# Replacing side chains in a minibinder against a bacterial ligase

The target was UDP-N-acetylmuramoyl-L-alanyl-D-glutamate--2,6-diaminopimelate ligase, an enzyme of bacterial cell wall synthesis; the sequence used may be just one domain. Every structure and binding effect described here is a computational prediction.

Target sequence: MAGQLFTVVVDYAHTEDALVRLLTAAEALKVGRIITVFGCGGDRDRGKRPKMGAAAVRYSDVVILTSDNPRTEDPHAILDQVEGGVIEALQQRPHVQYRKIADRRQAIEEAVREACSTDMVLIAGKGHEDYQIVGTEKLHFDDREVARSAIQRLGIEI

Starting binder, 64 residues: SEEERIEKLKIILGIVQEYLEELKKNGVKAVLFVIDSGKIDSEKPEDFKKDIVDYFEKIIKKNQ

Backbone model:
Amino acid sequence: MAGQLFTVVVDYAHTEDALVRLLTAAEALKVGRIITVFGCGGDRDRGKRPKMGAAAVRYSDVVILTSDNPRTEDPHAILDQVEGGVIEALQQRPHVQYRKIADRRQAIEEAVREACSTDMVLIAGKGHEDYQIVGTEKLHFDDREVARSAIQRLGIEI
Amino acid sequence: SEEERIEKLKIILGIVQEYLEELKKNGVKAVLFVIDSGKIDSEKPEDFKKDIVDYFEKIIKKNQ
């Protein structure tokens, strides 16, 4: 109950190495919980998907797996492959809270609503990107806008 | 090196810890900021830090 403030960080980390780097740095801080929102892109290297899931569980207190750019793949198929790594890692860290939420807007909103004093919410994968690629179309989607709106809905000015 | 990248990120993320008491004292309940960790090698750490510090000082004044 120490802190009365939570932090939301939006970052571009979308590879296993980048996510581990970000989470390792965050873990070194004395924050309340690390709440990680992340996903993997479609039509990309599938071998990294379980590794990303395992890394998120290894370094986070709450993991919310969501969509990044599904492109031409079924978004749920991507989530299932990442979830394989999550489930395996949860065997070693069963206290980690985990949710799979395909809708990225909903995932971010739930992460922000979940945050308590001194928690750090890390929204990884898009950074300054302002789109999701679904099929061959770029649809407007900006992590920063969604996070800001979610915070404002809690009655918090930023 | 990888160790240097992690250390830079610790500094950047740790700014919240440095400002924690002042932010709370001024009624700030959340902060939102963006990192481009993909550019961590190409930008000076002080540039990242300056932008975040400027943001925190502005929000503190706004809440005073």
């Amino acid at each position: 109950m120490a802190g009365q403030l939570f932090t939301v960080v939006v970052d571009y980390a979308h590879t296993e190495d980048a996510l581990v780097r970000l989470l390792t740095a965050a873990e070194a801080l004395k924050v309340g919980r690390i709440i990680t929102v992340f996903g993997c892109g479609g039509d990309r290297d599938r071998g990294k998907r379980p590794k990303m899931g395992a890394a998120a569980v290894r370094y986070s207190d709450v993991v919310i797996l969501t969509s990044d750019n599904p492109r031409t793949e079924d978004p749920h198929a991507i989530l299932d492959q990442v979830e394989g790594g999550v489930i395996e890692a949860l065997q070693q860290r069963p206290h980690v809270q985990y949710r799979k939420i395909a809708d990225r807007r909903q995932a971010i909103e739930e992460a922000v609503r979940e945050a308590c004093s001194t928690d750090m919410v890390l929204i990884a994968g898009k950074g300054h990107e302002d789109y999701q690629i679904v099929g061959t179309e770029k649809l407007h989607f900006d992590d920063r806008e969604v996070a800001r709106s979610a915070i404002q809905r809690l009655g918090i000015e930023i | 090196s990888e160790e240097e990248r992690i250390e830079k990120l610790k500094i950047i993320l740790g700014i919240v810890q440095e400002y924690l008491e002042e932010l709370k004292k001024n009624g700030v309940k959340a902060v939102l900021f963006v990192i481009d960790s993909g550019k961590i090698d190409s930008e000076k750490p002080e540039d990242f830090k300056k932008d975040i510090v400027d943001y925190f000082e502005k929000i503190i004044k706004k809440n005073q």

The site comprised a target strand (F6 to D11), its flanking loops, a helix containing R21 and A25, and a surface including H128, R148 and I158. The binder's strand, A30 to I35, paired with the target's through backbone hydrogen bonds, while its first helix lay against the target helix. Each trial altered the parent sequence, meaning the best binder up to that point.

## Trial 1: L32→Y

For the L32→Y variant, we expected much weaker binding than the parent's. On the binder strand, leucine had nestled among target V8, A147, R148 and I158. Tyrosine reached only I151 and I158, and the pose shifted, suggesting that its rigid ring was too large for the space.

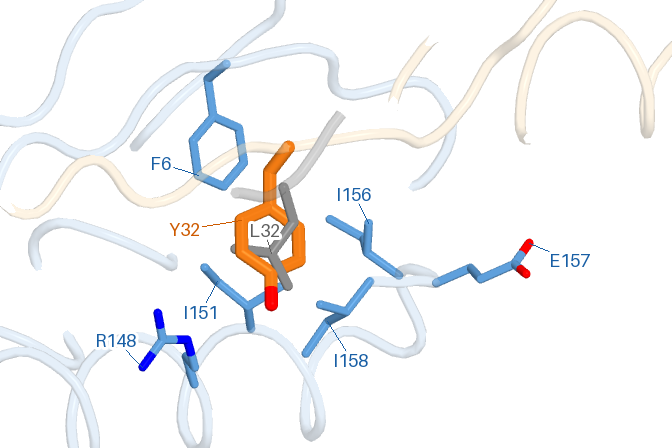
L32→Y near target R148, I151 and I158, with the old binder overlaid on the new pose (old side chain gray, new orange, target residues blue). In every panel, a dashed line is a polar contact in that particular model; a bond that most other predictions lack is treated as absent in the text.

## Trial 2: L20→A and Y55→R

With L20→A and Y55→R, the target was predicted to be held far more weakly. Binder L20, in the first helix, had packed against target L5, which alanine only grazed. In the second helix, Y55 had brushed target I158, and arginine found no lasting partner. Lost hydrophobic contact at either position could have been responsible.

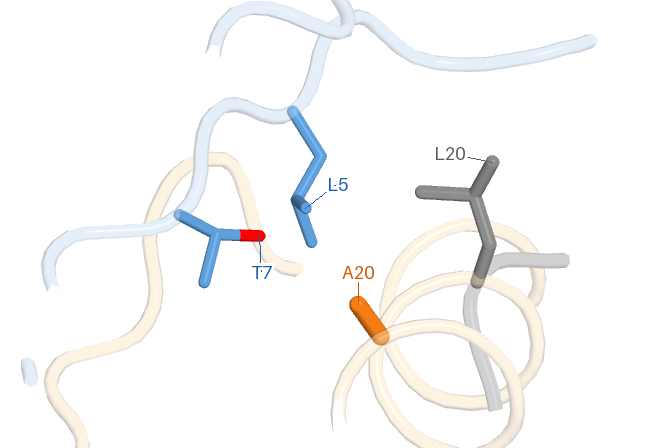
L20→A beside target L5 and T7, with the old binder overlaid on the new pose.

## Trial 3: L9→T and I59→V

For L9→T with I59→V, computed binding was much lower. In the binder's first helix, threonine met target L22, whereas leucine had rested on R21. In the second, valine lost isoleucine's contact with target I158. Both side chains shrank, and their effects could not be separated.

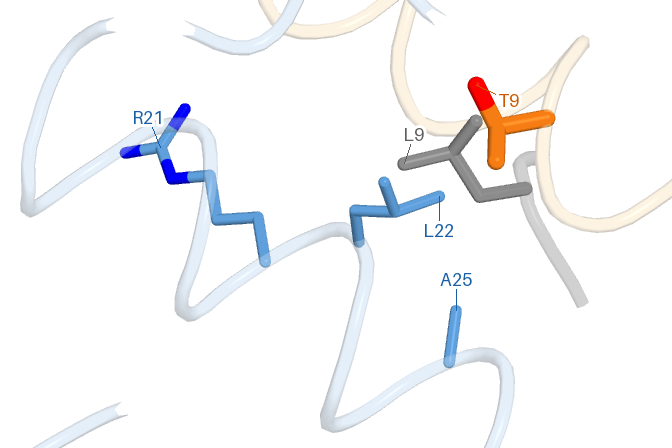
L9→T beside target R21, L22 and A25.

## Trial 4: K10→S

Under K10→S, predicted binding deteriorated sharply. Lysine had stretched from the binder's first helix across target A25 and A28, while serine scarcely reached A25 and L29. Lysine's hydrocarbon stem probably served to cover those small, nonpolar residues. Serine also favors helices less.

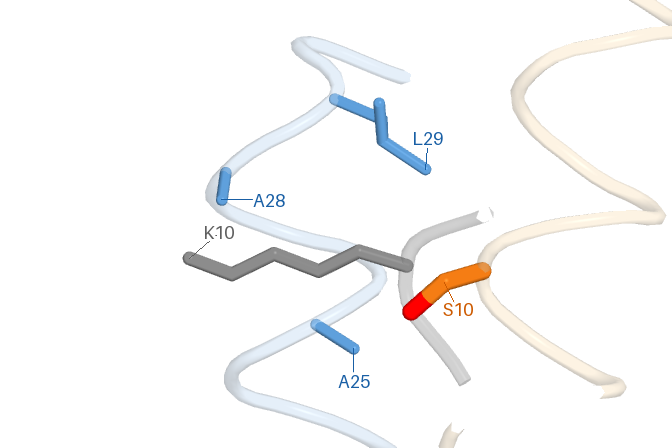
K10→S beside target A25, A28 and L29.

## Trial 5: L9→A

We expected the L9→A variant to bind more weakly than the parent. Alanine gave up the packing on target R21 and only skimmed L22, while binder I6 lost target T24. This isolated position 9, suggesting that leucine's bulk helped seat the two helices together.

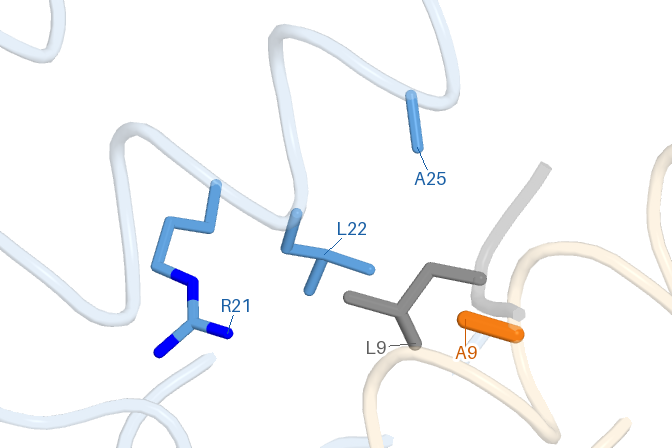
L9→A beside target R21, L22 and A25.

## Trial 6: R5→Y and I6→L

Adopting R5→Y and I6→L gave a far looser modelled hold. Tyrosine hydrogen-bonded to target D11, replacing an arginine that had lain against the like-charged target R21. Leucine kept R21 but lost isoleucine's contacts with target T24 and A25, and binder K10 left target A25 and A28. The new hydrogen bond apparently could not offset poorer helix packing.

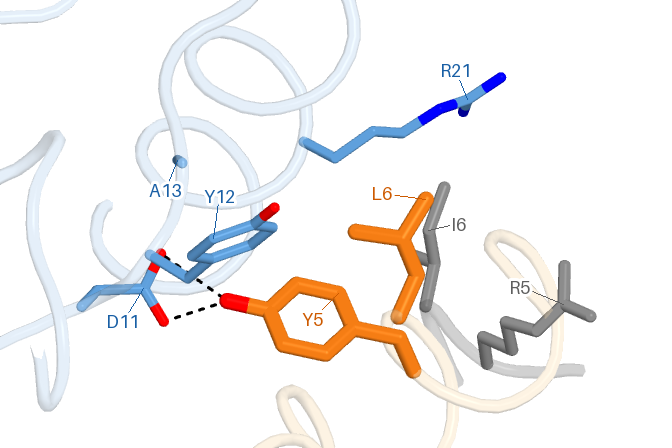
R5→Y and I6→L near target D11, Y12 and R21, with the old binder overlaid on the new pose.

## Trial 7: K29→L and D36→V

For K29→L with D36→V, predicted binding was much lower. In the loop before the binder strand, leucine kept lysine's backbone bond to target F6 and contact with I156, adding Q4. After the strand, valine packed on target H128, which aspartate had merely brushed. These local contacts did not explain the decline.

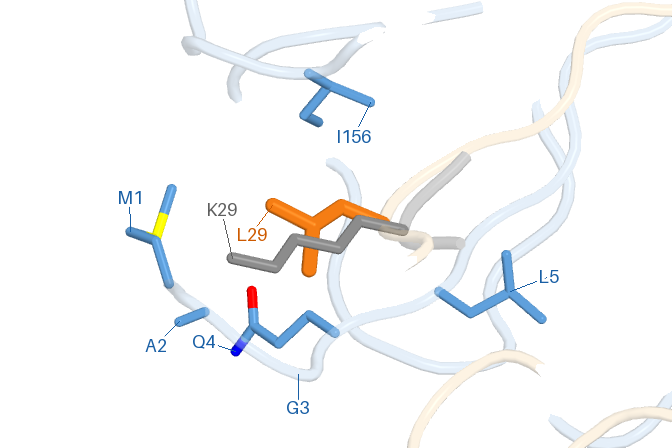
K29→L near target Q4, L5 and I156.

## Trial 8: I6→V and L9→E

With I6→V and L9→E, modelled binding deteriorated greatly. Valine retained target R21 but lost T24 and A25. Glutamate left R21 for target L22 and D11, bringing two negative charges together. Repulsion and reduced helix packing were both plausible causes.

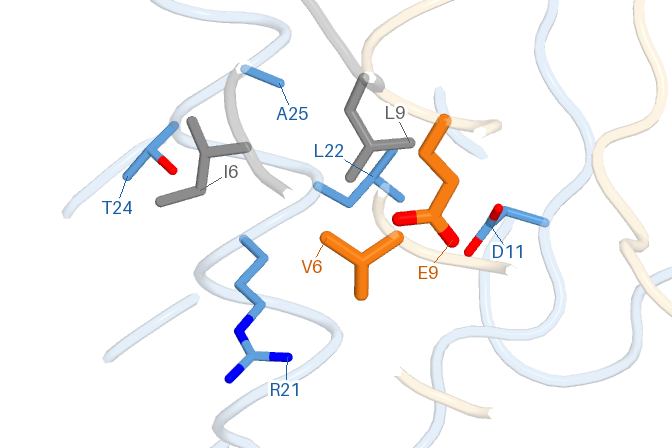
I6→V and L9→E near target D11, R21, L22 and A25.

## Trial 9: L20→H and K24→P

The variant carrying L20→H and K24→P was expected to bind more weakly than the parent. Histidine made only glancing contact with target G3 and L5, losing leucine's packing on L5. Proline kept lysine's contacts with target G3 and L5 and added Q4. However, it lacks a backbone hydrogen-bond donor and may have strained the binder helix.

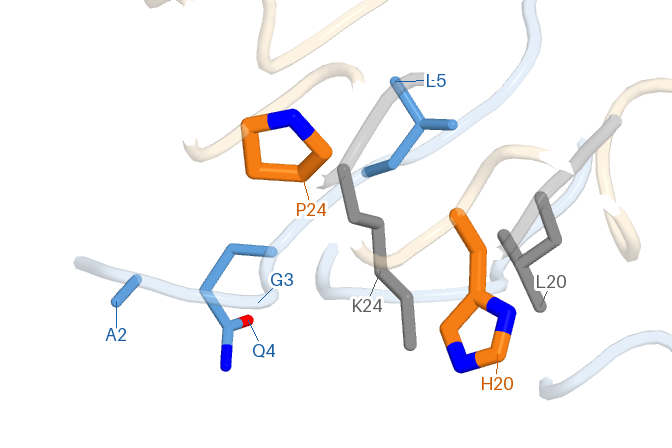
L20→H and K24→P beside target G3, Q4 and L5.

## Trial 10: L20→R

With L20→R, the target was predicted to be held about as tightly, and the parent sequence stayed. Arginine still packed on target L5, hydrogen-bonded to its backbone and reached T118. Its long stem probably substituted for leucine as alanine and histidine had not. Binder E2 also lost its salt bridge to target R21, while binder R5 gained one to target D11, so the original pairing seemed dispensable.

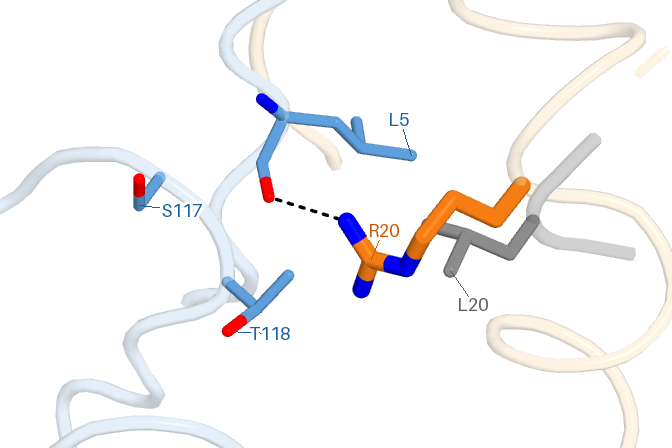
L20→R beside target L5, S117 and T118.

## Trial 11: A30→Y and D36→R

For A30→Y with D36→R, computed binding was far lower. No reliable pose emerged, so the new contacts were unknown. Alanine had sat against target F6 and I156 at the start of the binder strand, where tyrosine may not have fitted. The charge reversal at binder position 36, near target D11, Y12 and H128, could also have contributed.

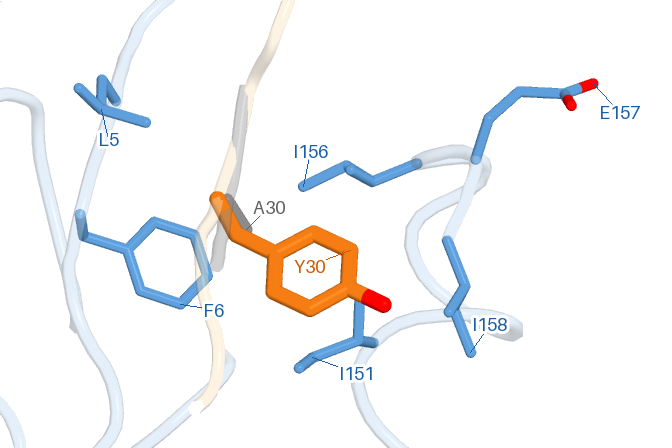
A30→Y near target F6, I151 and I156.

## Trial 12: V34→M and G38→E

Under V34→M and G38→E, predicted binding improved, and this variant became the parent sequence. On the binder strand, methionine kept valine's contacts with target V10, H128 and R144 and extended to G127. In the following loop, glycine had made no stable contact. Glutamate packed against target Y12, A13, H14 and A18, and hydrogen-bonded to H14 at both backbone and side chain.

Methionine's flexibility and glutamate's hydrogen-bond acceptors both seemed suited to their surroundings, but neither replacement was tested alone.

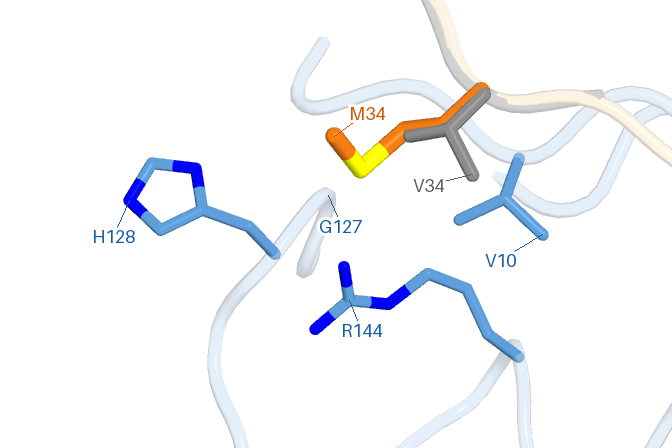
V34→M among target V10, G127, H128 and R144.

## Trial 13: E2→R and V31→E

For the variant with E2→R and V31→E, we expected much weaker binding than the new parent's. Its pose was too uncertain to assign contacts. Binder E2 had formed a salt bridge with target R21, which arginine would tend to repel. Binder V31 had bonded to the backbone of target F6 and V8 and packed on T7; glutamate is charged and less suited to strands. Either change might have disrupted docking.

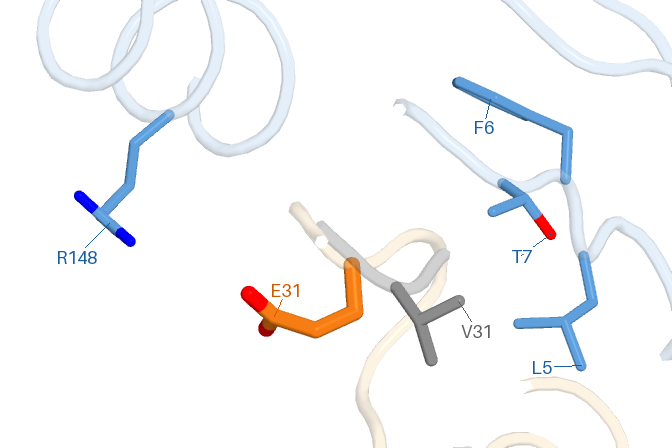
V31→E near target F6, T7 and R148.

## Trial 14: K39→N

With K39→N, the modelled hold became tighter, and the replacement joined M34 and E38 in the parent sequence. Lysine had had no consistent target partner, and asparagine only brushed target Y12, so the benefit was probably indirect.

Nearby in the binder loop, D36 gained packing on target Y12, and S37 gained a backbone hydrogen bond to target R21. Binder E38 traded its bond to the target H14 side chain for one to T15. Asparagine readily adopts turn conformations and may have helped arrange this loop.

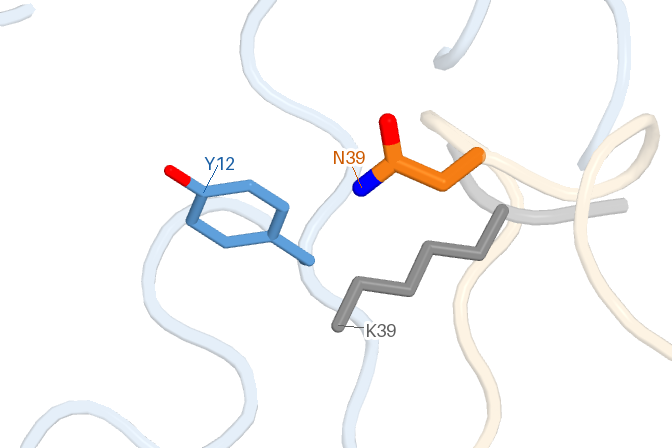
K39→N beside target Y12.

## Trial 15: I6→L and V28→F

For I6→L with V28→F, predicted binding was much lower. Leucine retained target R21, T24 and A25, and phenylalanine, like valine in that binder loop, hardly met target L5. Those contacts explained little. Elsewhere, binder K10 lost target A28 and binder L13 lost target V9, hinting at a less well-seated helix.

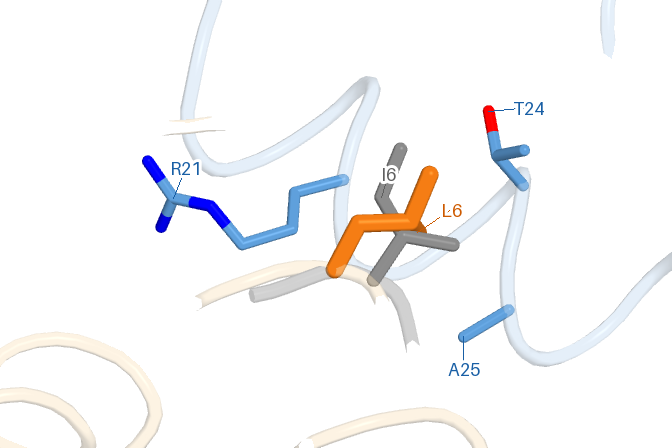
I6→L beside target R21, T24 and A25.

## Trial 16: K29→E and A30→G

Under K29→E and A30→G, computed binding deteriorated steeply. Both binder positions lost target F6 and I156, including the backbone bond to F6, and only grazed residues nearer the target's N-terminus. This end of the strand pairing apparently came loose, perhaps through glycine's flexibility or the charge reversal.

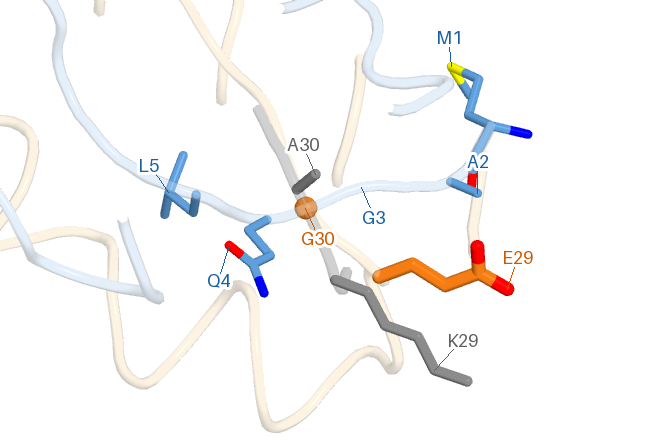
K29→E and A30→G near target M1 to L5, with the old binder overlaid on the new pose.

## Trial 17: F33→L

We expected the F33→L variant to bind on par with the parent, which was retained. Leucine lost the ring's packing on target T7 and V9 but preserved the backbone bonds to V8 and V10. Binder I35 gained a backbone bond to target Y12. Here, strand pairing seemed to matter more than the aromatic ring.

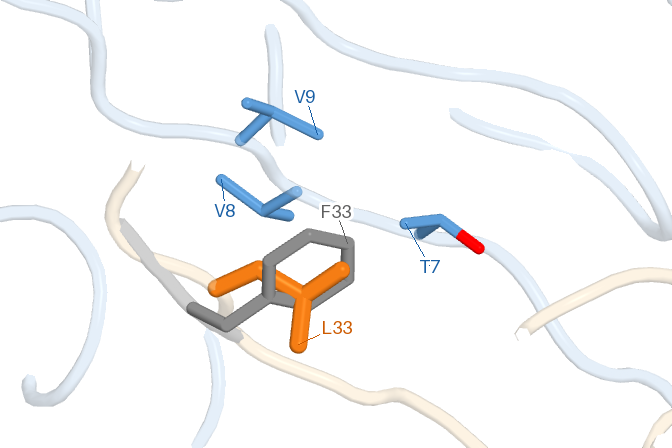
F33→L beside target T7, V8 and V9.

## The final design

The best design came from trial 14 and carried V34→M, G38→E and K39→N. It was predicted to bind better than the starting binder, with a confidently modelled interface.

Final binder: SEEERIEKLKIILGIVQEYLEELKKNGVKAVLFMIDSENIDSEKPEDFKKDIVDYFEKIIKKNQ

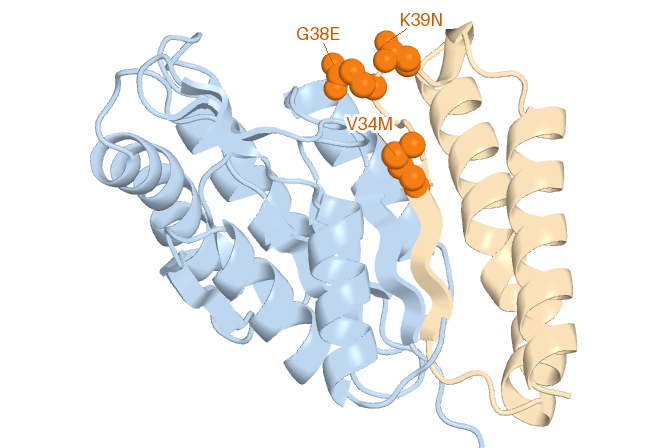
The whole final complex, with the target pale blue, the binder pale orange and side chains differing from the start as orange spheres.

## What this target wants from a binder

The predictions favored a binder whose residues 29 to 35 paired with target F6, V8 and V10, with leucine at 32 and probably alanine at 30. Along the first helix, they favored leucine at 9, lysine's long stem at 10 and, less certainly, isoleucine at 6, covering target R21 to A28. Binder position 20 accepted leucine or arginine against target L5, and 33 accepted phenylalanine or leucine.

The predicted gains came from binder M34 and E38 together, reaching target G127 and the loop around H14, and then from N39, which probably shaped the binder's own loop.

The predictions argued against tyrosine at binder position 32 and short side chains at 9 or 10. On the weaker evidence of paired replacements, they also discouraged tyrosine or glycine at 30, glutamate at 9 or 31, and substitutes for K29 or D36.